The target is a DUF4180 domain-containing protein from a Pseudomonadota bacterium.

Target sequence: MIVYSLNGERVAEIVAQGAPLDSDRDVSELIAEARGSNAQWVVIPAERLSKDFFRLAATAGGFIEKFVRHKLRLAILGDVEAPAALSEKSVVFLRDSNELYARLGSVK

Starting nanobody, numbered sequentially along the chain: QVQLVESGGGLVQPGGRLRLSCAASGFTSPFYLVQWYRQSPGTERELVAAIEIGGSGTDYGDSVKGRFTISRDNAKTTVYLEMNSLKPEDTATYYCSAVLNSREYWGRGTQVTVSS

A model of the two together, with the target as the first chain:
Amino acid sequence: MIVYSLNGERVAEIVAQGAPLDSDRDVSELIAEARGSNAQWVVIPAERLSKDFFRLAATAGGFIEKFVRHKLRLAILGDVEAPAALSEKSVVFLRDSNELYARLGSVK
Amino acid sequence: QVQLVESGGGLVQPGGRLRLSCAASGFTSPFYLVQWYRQSPGTERELVAAIEIGGSGTDYGDSVKGRFTISRDNAKTTVYLEMNSLKPEDTATYYCSAVLNSREYWGRGTQVTVSS
Repeated sequence: MIVYSLNGERVAEIVAQGAPLDSDRDVSELIAEARGSNAQWVVIPAERLSKDFFRLAATAGGFIEKFVRHKLRLAILGDVEAPAALSEKSVVFLRDSNELYARLGSVK
Repeated sequence: QVQLVESGGGLVQPGGRLRLSCAASGFTSPFYLVQWYRQSPGTERELVAAIEIGGSGTDYGDSVKGRFTISRDNAKTTVYLEMNSLKPEDTATYYCSAVLNSREYWGRGTQVTVSS
């Protein structure tokens, strides 16, 4: 987990290398670590999600709701289709670090 | 391949000044974050300063605010850390790091020693 600040927002960015985040335990541990770092944003690279993650909208929705319930703003970073069933208020889909810094940083 | 090479470290007296450089190469993105960290033996790494490449944001650790300035050249290939009013407490290995696409890149570090 890489922790830093962008434009006054504290960000916990999950490293791209690692096992898929595909269990309730994985999500709970991630949330605990992000909250322990006083993060306001959690950024998850698409590489850490299973390739079928968004095919099962109920599973994806349950995953995202855990972050919402803990007052964590969630962004998914990488080449992923934004599912129409997911609210843009609950999760932000970004293609790469360019879009991440444009959204959260002070890009001009 | 992404590479970060620090330079400009050395021995300086208290109250002195140094300029550290971080030469960045192999970045294909116009936007990324560059950070300076420092570490003394027996301590955890401490964030010193950060700068947005492609943006205007900078940030500083509380212990160096007002004394250190982070900047970049116009070509955005080199990041600088201007260190003024140096104190013995600033003695550490200084590391340049970059964050891009959920990956963290590190230089090998440069030593700064502040001693009378």

All structures and binding effects here are predicted by computer, not measured in a lab.

What does V99I do in the binder's CDR3, where valine rests against target I2 and hydrogen bonds through its backbone to target Y101? Predicted binding is essentially unchanged. Isoleucine keeps both contacts and also reaches target Y4, so there seems to be room for an extra carbon but little reward for it. The starting design remains the parent, the best design so far and the basis of the next mutant.

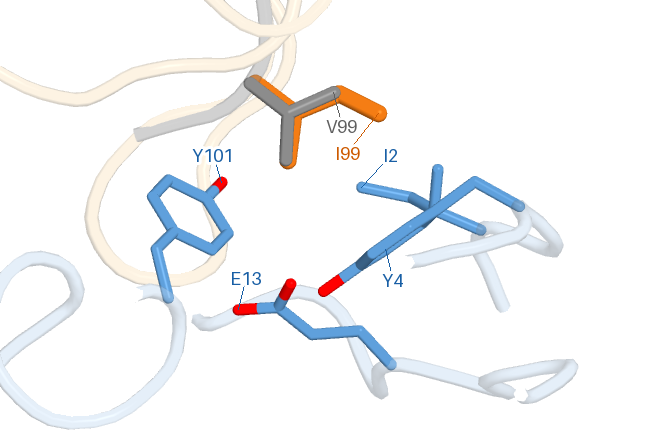
V99I, with the old side chain in gray, the new one in orange and target I2, Y4, E13 and Y101 in blue. Only one of the repeated predictions is pictured each time, with dashes for its possible hydrogen bonds; some don't hold up in repeat predictions, and the text doesn't count them.

What if V99I is joined by L33F, at a CDR1 leucine that touches target Y4 and Y101? The predicted effect is negative, and the mutant has no reliable placement on the target. Since V99I alone is neutral, suspicion falls on the phenylalanine, whose rigid ring may fit poorly beside the tyrosines.

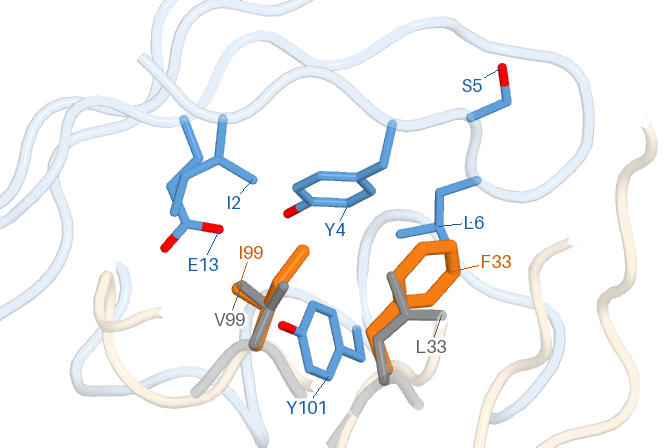
V99I and L33F with target I2, Y4, S5, L6, E13 and Y101.

How does L100D fare, at a CDR3 leucine that only grazes target S97? Predicted binding is sharply reduced, and the modelled complex becomes uncertain. So faint a contact does not explain the loss. Leucine may support the loop's shape, or a charged aspartate may be costly to bury.

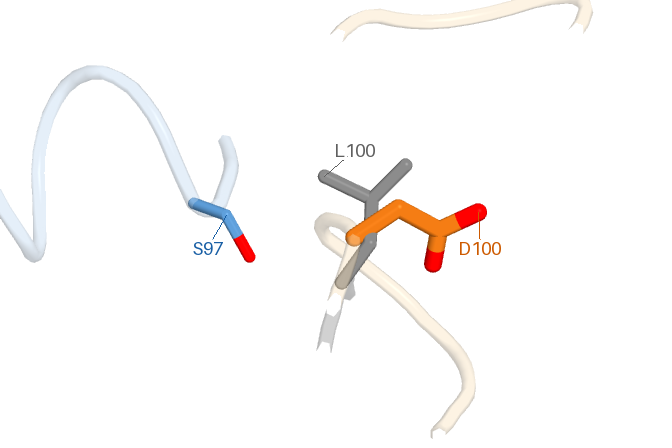
L100D overlaid on the parent's pose, beside target S97.

Binder S102, also in CDR3, nestles against target E13, V15, A16 and P45, hydrogen bonding to E13 and pairing backbones with A16. What happens with S102V? The predicted effect is strongly negative, with no dependable bound structure. Valine lacks the hydroxyl that serine offers to the target's glutamate, and its branched side chain probably crowds the site.

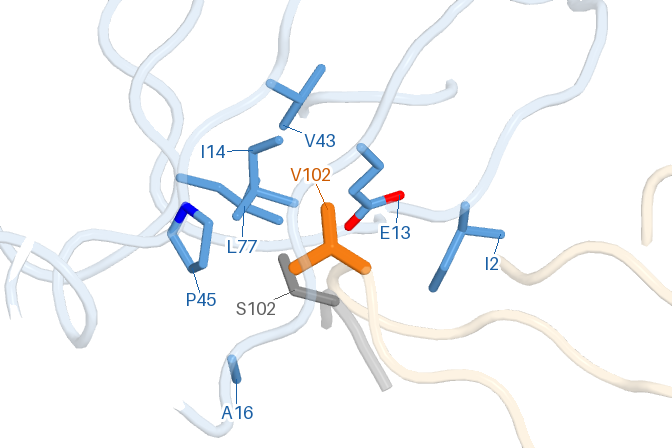
S102V overlaid on the parent's pose, among target I2, E13, I14, A16, V43, P45 and L77.

And S102T, which keeps a hydroxyl available for target E13 while adding a methyl group? Predicted binding is again greatly reduced, and the mutant cannot be placed with confidence. A hydroxyl alone is evidently not enough, which suggests that serine's small size matters too.

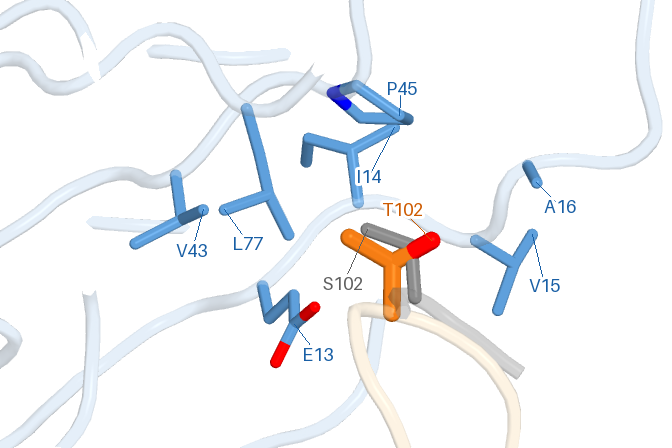
S102T overlaid on the parent's pose, among target E13, I14, V15, A16, V43, P45 and L77.

Next door, binder N101 hydrogen bonds to both the side chain and the backbone of target S97. What comes of N101S? It has a large negative predicted effect and leaves the binding geometry unresolved. Asparagine's amide can donate and accept hydrogen bonds through separate atoms, and the shorter serine probably cannot span the same partners.

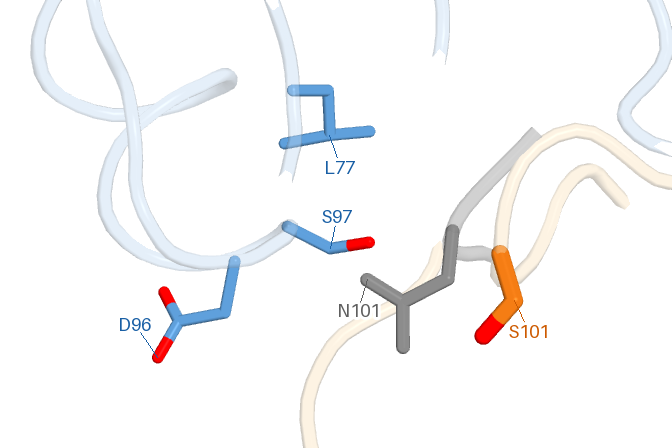
N101S with target L77, D96 and S97.

Does it matter where a side chain branches? L33I and L100I alter the leucine against target Y4 and Y101 and the one that skims target S97. Predicted binding is reduced, and no clear pose emerges. Isoleucine matches leucine in size and greasiness but branches nearer the backbone, so shape is the likely issue, at either position or both.

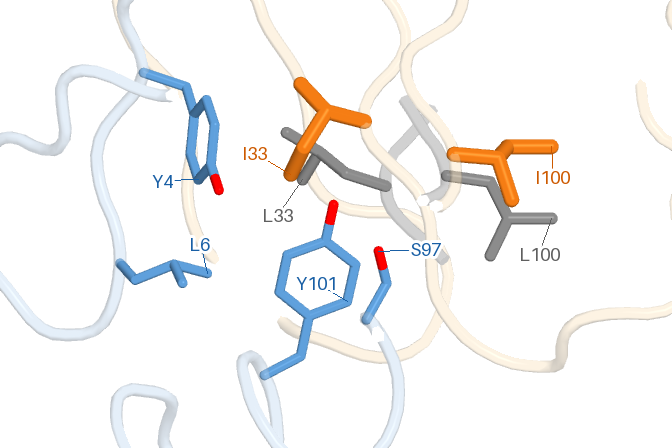
L33I and L100I with target Y4, L6, S97 and Y101.

What about S56W, at a CDR2 serine that brushes target S106, together with V99K, at the valine on target I2? The predicted effect is heavily negative. There is no trustworthy structure to inspect, but lysine would put a charge beside a hydrophobic residue, and tryptophan adds considerable bulk at the rim. Either could be responsible.

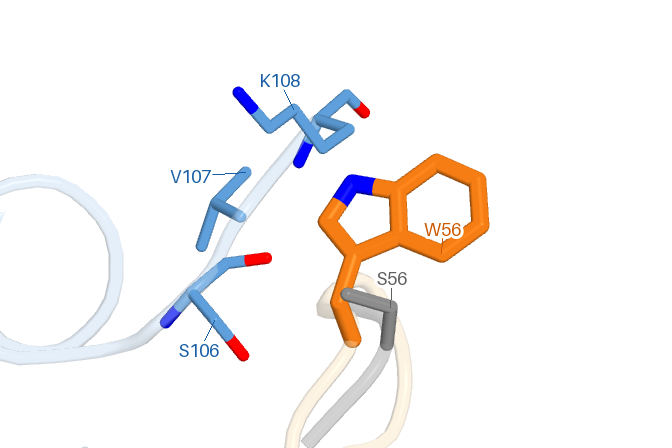
S56W overlaid on the parent's pose, near target S106, V107 and K108.

Binder F31 lies against target N98 and Y101, while binder G55 just reaches target S106. How do F31V and G55E play out? Predicted binding is much reduced, with no settled arrangement of the two proteins. Valine gives up a broad aromatic face against the target's helix, and glutamate may restrict a turn that relies on glycine's flexibility. The two effects cannot be separated here.

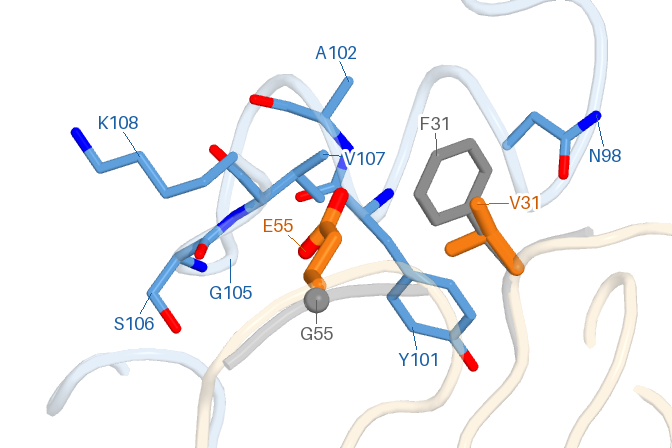
F31V and G55E overlaid on the parent's pose, with target N98, Y101, A102, G105, S106, V107 and K108.

What follows from P30T and Q35V, where the proline touches target N98 and the glutamine makes slight contact with target Y4? The predicted effect is negative, and the new contacts are too uncertain to read. Removing proline may loosen CDR1, or valine may lack the reach and polarity that glutamine supplies.

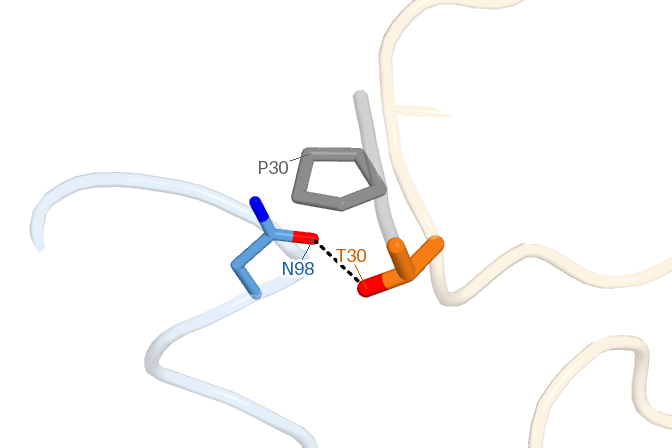
P30T beside target N98.

Suppose F31W enlarges the ring against target N98 and Y101, while E104Q removes a charge from the CDR3 residue on target I2. What then? Predicted binding is greatly improved, and this mutant becomes the parent. Binder W31 contacts target L6, S97 and Y101, and Q104 stays on target I2. The larger ring may bridge the target's strand and helix, and a neutral amide may suit a hydrophobic neighbor better than a carboxylate does. Neither edit is tested alone, so the credit belongs to the pair.

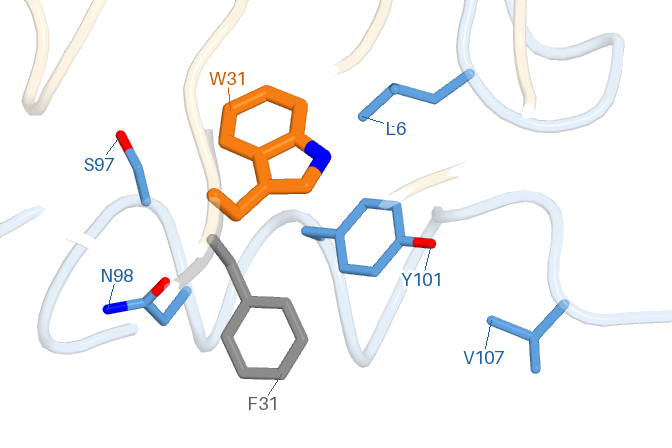
F31W with target L6, S97, N98, Y101 and V107.

In this new parent, binder L33 leans on target Y4. What does L33I do by itself? Predicted binding is reduced. Isoleucine still touches Y4, so the contacts offer no explanation. Branching next to the backbone may make for a less comfortable fit, which would also agree with the earlier mutant carrying this edit.

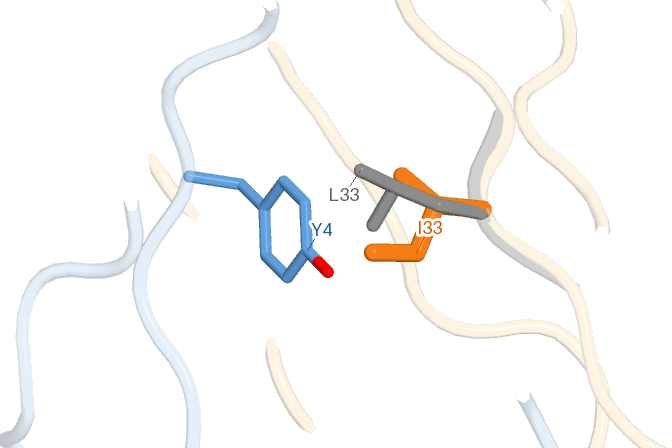
L33I beside target Y4.

What is the result of combining G54M, at a CDR2 glycine on the fringe of target Y101, with S102N, at the serine held by target E13, A16 and P45? The predicted effect is strongly negative, and the model finds no convincing complex. Asparagine is polar but larger than serine, so crowding would fit the other edits at 102, although methionine may contribute.

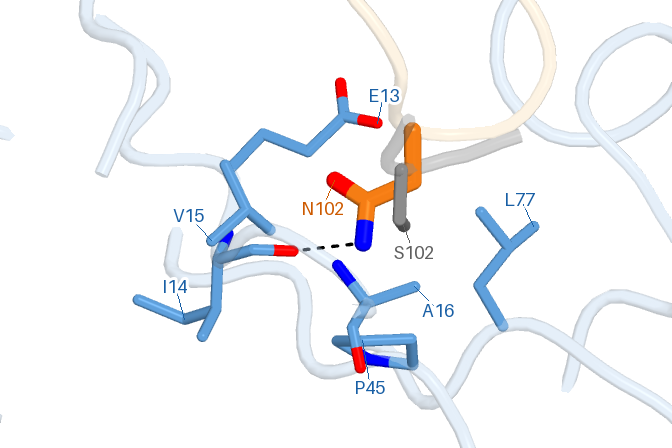
S102N among target E13, I14, V15, A16, P45 and L77.

Binder Q35 lightly touches target I2, V3 and Y4, and binder E52 sits against target L6. What if Q35A and E52G shorten both? Predicted binding is steeply reduced. Neither new residue holds a steady contact, and binder P30 leaves target N98. Binder I53 now meets target Y101 and binder D59 forms a salt bridge with target R10, but these gains apparently cannot replace the lost coverage of the target's strand.

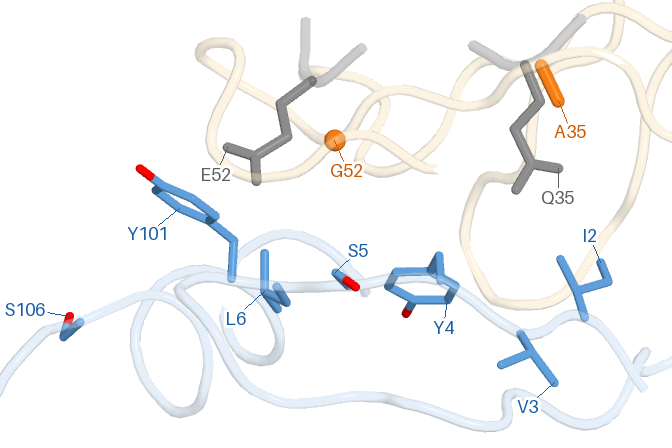
E52G and Q35A with target I2, V3, Y4, S5, L6, Y101 and S106.

How about E52F, which swaps that same CDR2 glutamate on target L6 for an aromatic ring? The predicted effect is positive, and the edit joins F31W and E104Q in the parent. Phenylalanine keeps L6 and adds target Y4 and Y101, a largely nonpolar patch that plausibly prefers a ring to a charge. The gain comes even though binder P30 loses target N98 and binder W31 loses target Y101.

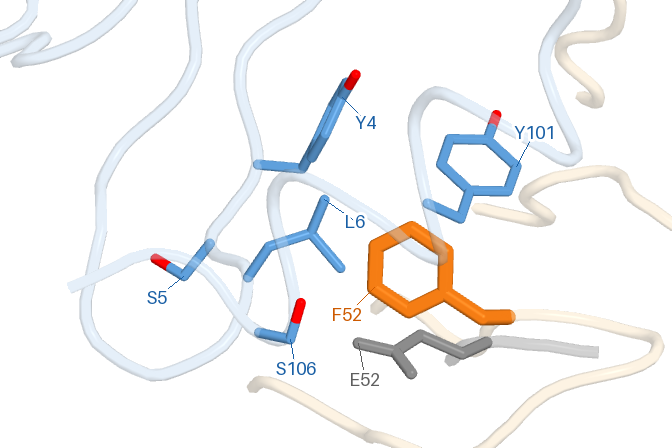
E52F with target Y4, S5, L6, Y101 and S106.

Binder D59 now hydrogen bonds to target S5, while binder L100 still has only glancing contact with target S97. Where do D59I and L100S lead? Predicted binding is far lower than the parent's, and the pose is in doubt. An isoleucine side chain cannot make the bond to S5. Serine, like aspartate earlier, also removes hydrophobic bulk at 100 that may brace CDR3, so both edits are suspects.

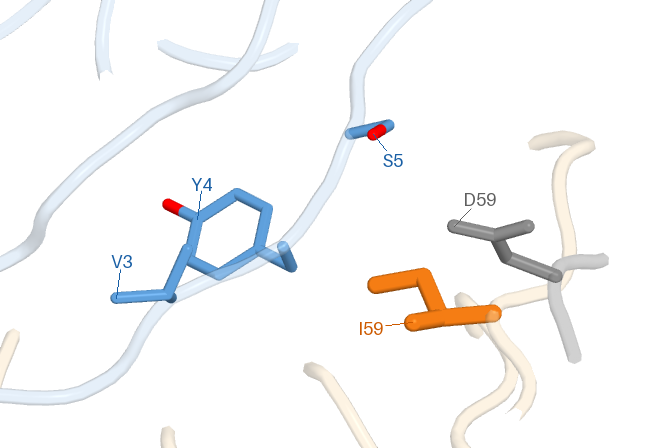
D59I with target V3, Y4 and S5.

And if D59L replaces the aspartate bonded to target S5, while Q35V replaces a glutamine now bonded to the backbone of target V3? The predicted effect is large and negative, with no well-defined docking. Neither new side chain can hydrogen bond. This stretch of the target's strand probably needs polar partners, though the share due to each edit is unknown.

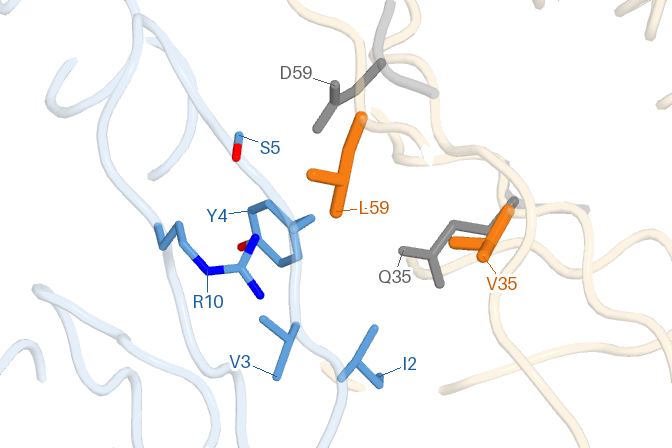
D59L and Q35V with target I2, V3, Y4, S5 and R10.

What do L33M and G54V bring, when the leucine rests on target Y4 and the glycine has no lasting contact? Predicted binding is improved, and both edits pass into the parent. M33 stays on Y4, and V54 meets target N98 and Y101. Binder Y32 gains a hydrogen bond to Y4 and close contact with target Y4 and S97, while binder W31 loses N98 and binder S102 and R103 ease off target A16. Valine may fill a gap beside the helix, and flexible, unbranched methionine may let Y32 settle in, but neither contribution is isolated.

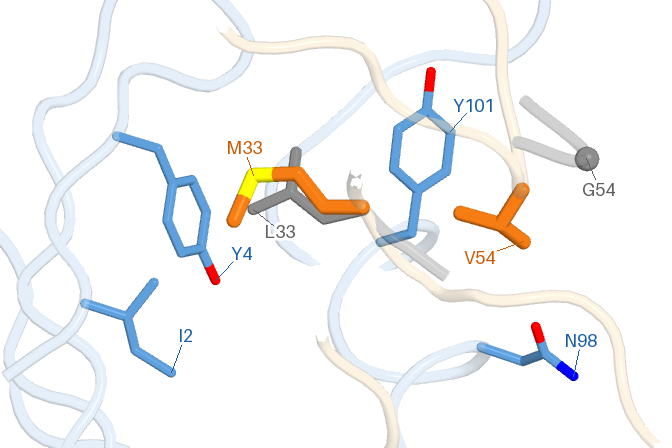
L33M and G54V with target I2, Y4, N98 and Y101.

Binder Y32 now hydrogen bonds to target Y4 and lies among target Y4, S97, L100 and Y101, while binder F52 covers target Y4, L6 and Y101. What happens with Y32S and F52Y? Predicted binding is severely reduced. S32 scarcely reaches Y101, and Y52 keeps only L6. Binder Q35, V54 and R103 lose their holds on target V3, Y101 and Q17 respectively, while binder M33, D59 and S102 gain contact with target Y101, S5 and A16. Losing the ring at 32 probably hollows out the interface, though the added hydroxyl at 52 may also disturb it.

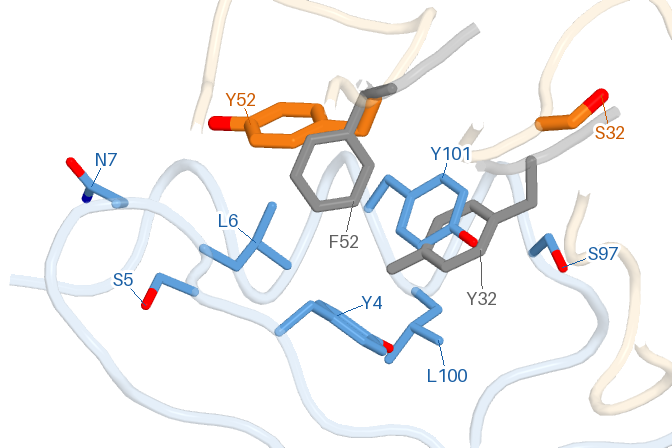
Y32S and F52Y with target Y4, S5, L6, N7, S97, L100 and Y101.

The best design overall carries F31W, L33M, E52F, G54V and E104Q. Its predicted binding is greatly improved over the start, and its interface is modelled with confidence.

Final sequence: QVQLVESGGGLVQPGGRLRLSCAASGFTSPWYMVQWYRQSPGTERELVAAIFIVGSGTDYGDSVKGRFTISRDNAKTTVYLEMNSLKPEDTATYYCSAVLNSRQYWGRGTQVTVSS

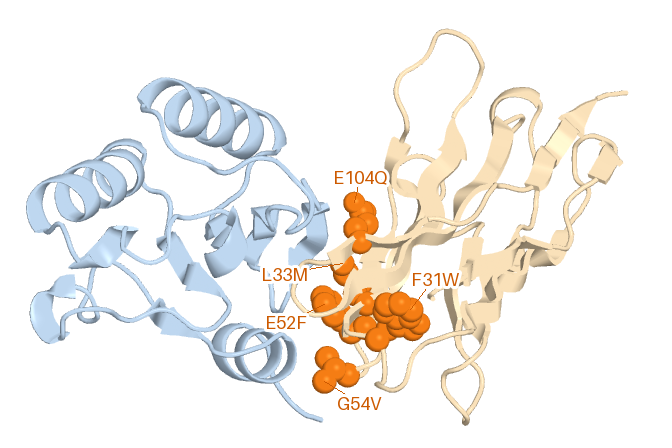
The whole final complex, with the target in pale blue, the binder in pale orange and the side chains that differ from the start as orange spheres.

The predictions favor a binder that covers the patch around target Y4, L6 and Y101 with aromatic and hydrophobic side chains. Binder Y32 and F52 supply the rings, V54 lies against the helix, and M33 rests on target Y4. Position 33 appears to suit methionine or leucine better than isoleucine or phenylalanine. Beside target I2, either valine or isoleucine serves at 99. Tryptophan at 31 and neutral glutamine at 104 are favored as a pair, although W31 is not among the final design's main contacts.

Around that patch, the predictions favor precisely fitted polar groups. Binder N101 bonds to target S97, binder S102 to target E13 and the backbone of A16, and binder Q35 to the backbone of target V3, while binder R103 forms a salt bridge with target E47. Keep serine at 102, where even threonine is disfavored, and asparagine at 101. Keep leucine at binder position 100 too, however little of the target it touches. On the less certain evidence of paired edits, avoid shrinking the rings at 31 and 32, placing a charge at 99, or stripping the polar side chains from 35 and 59.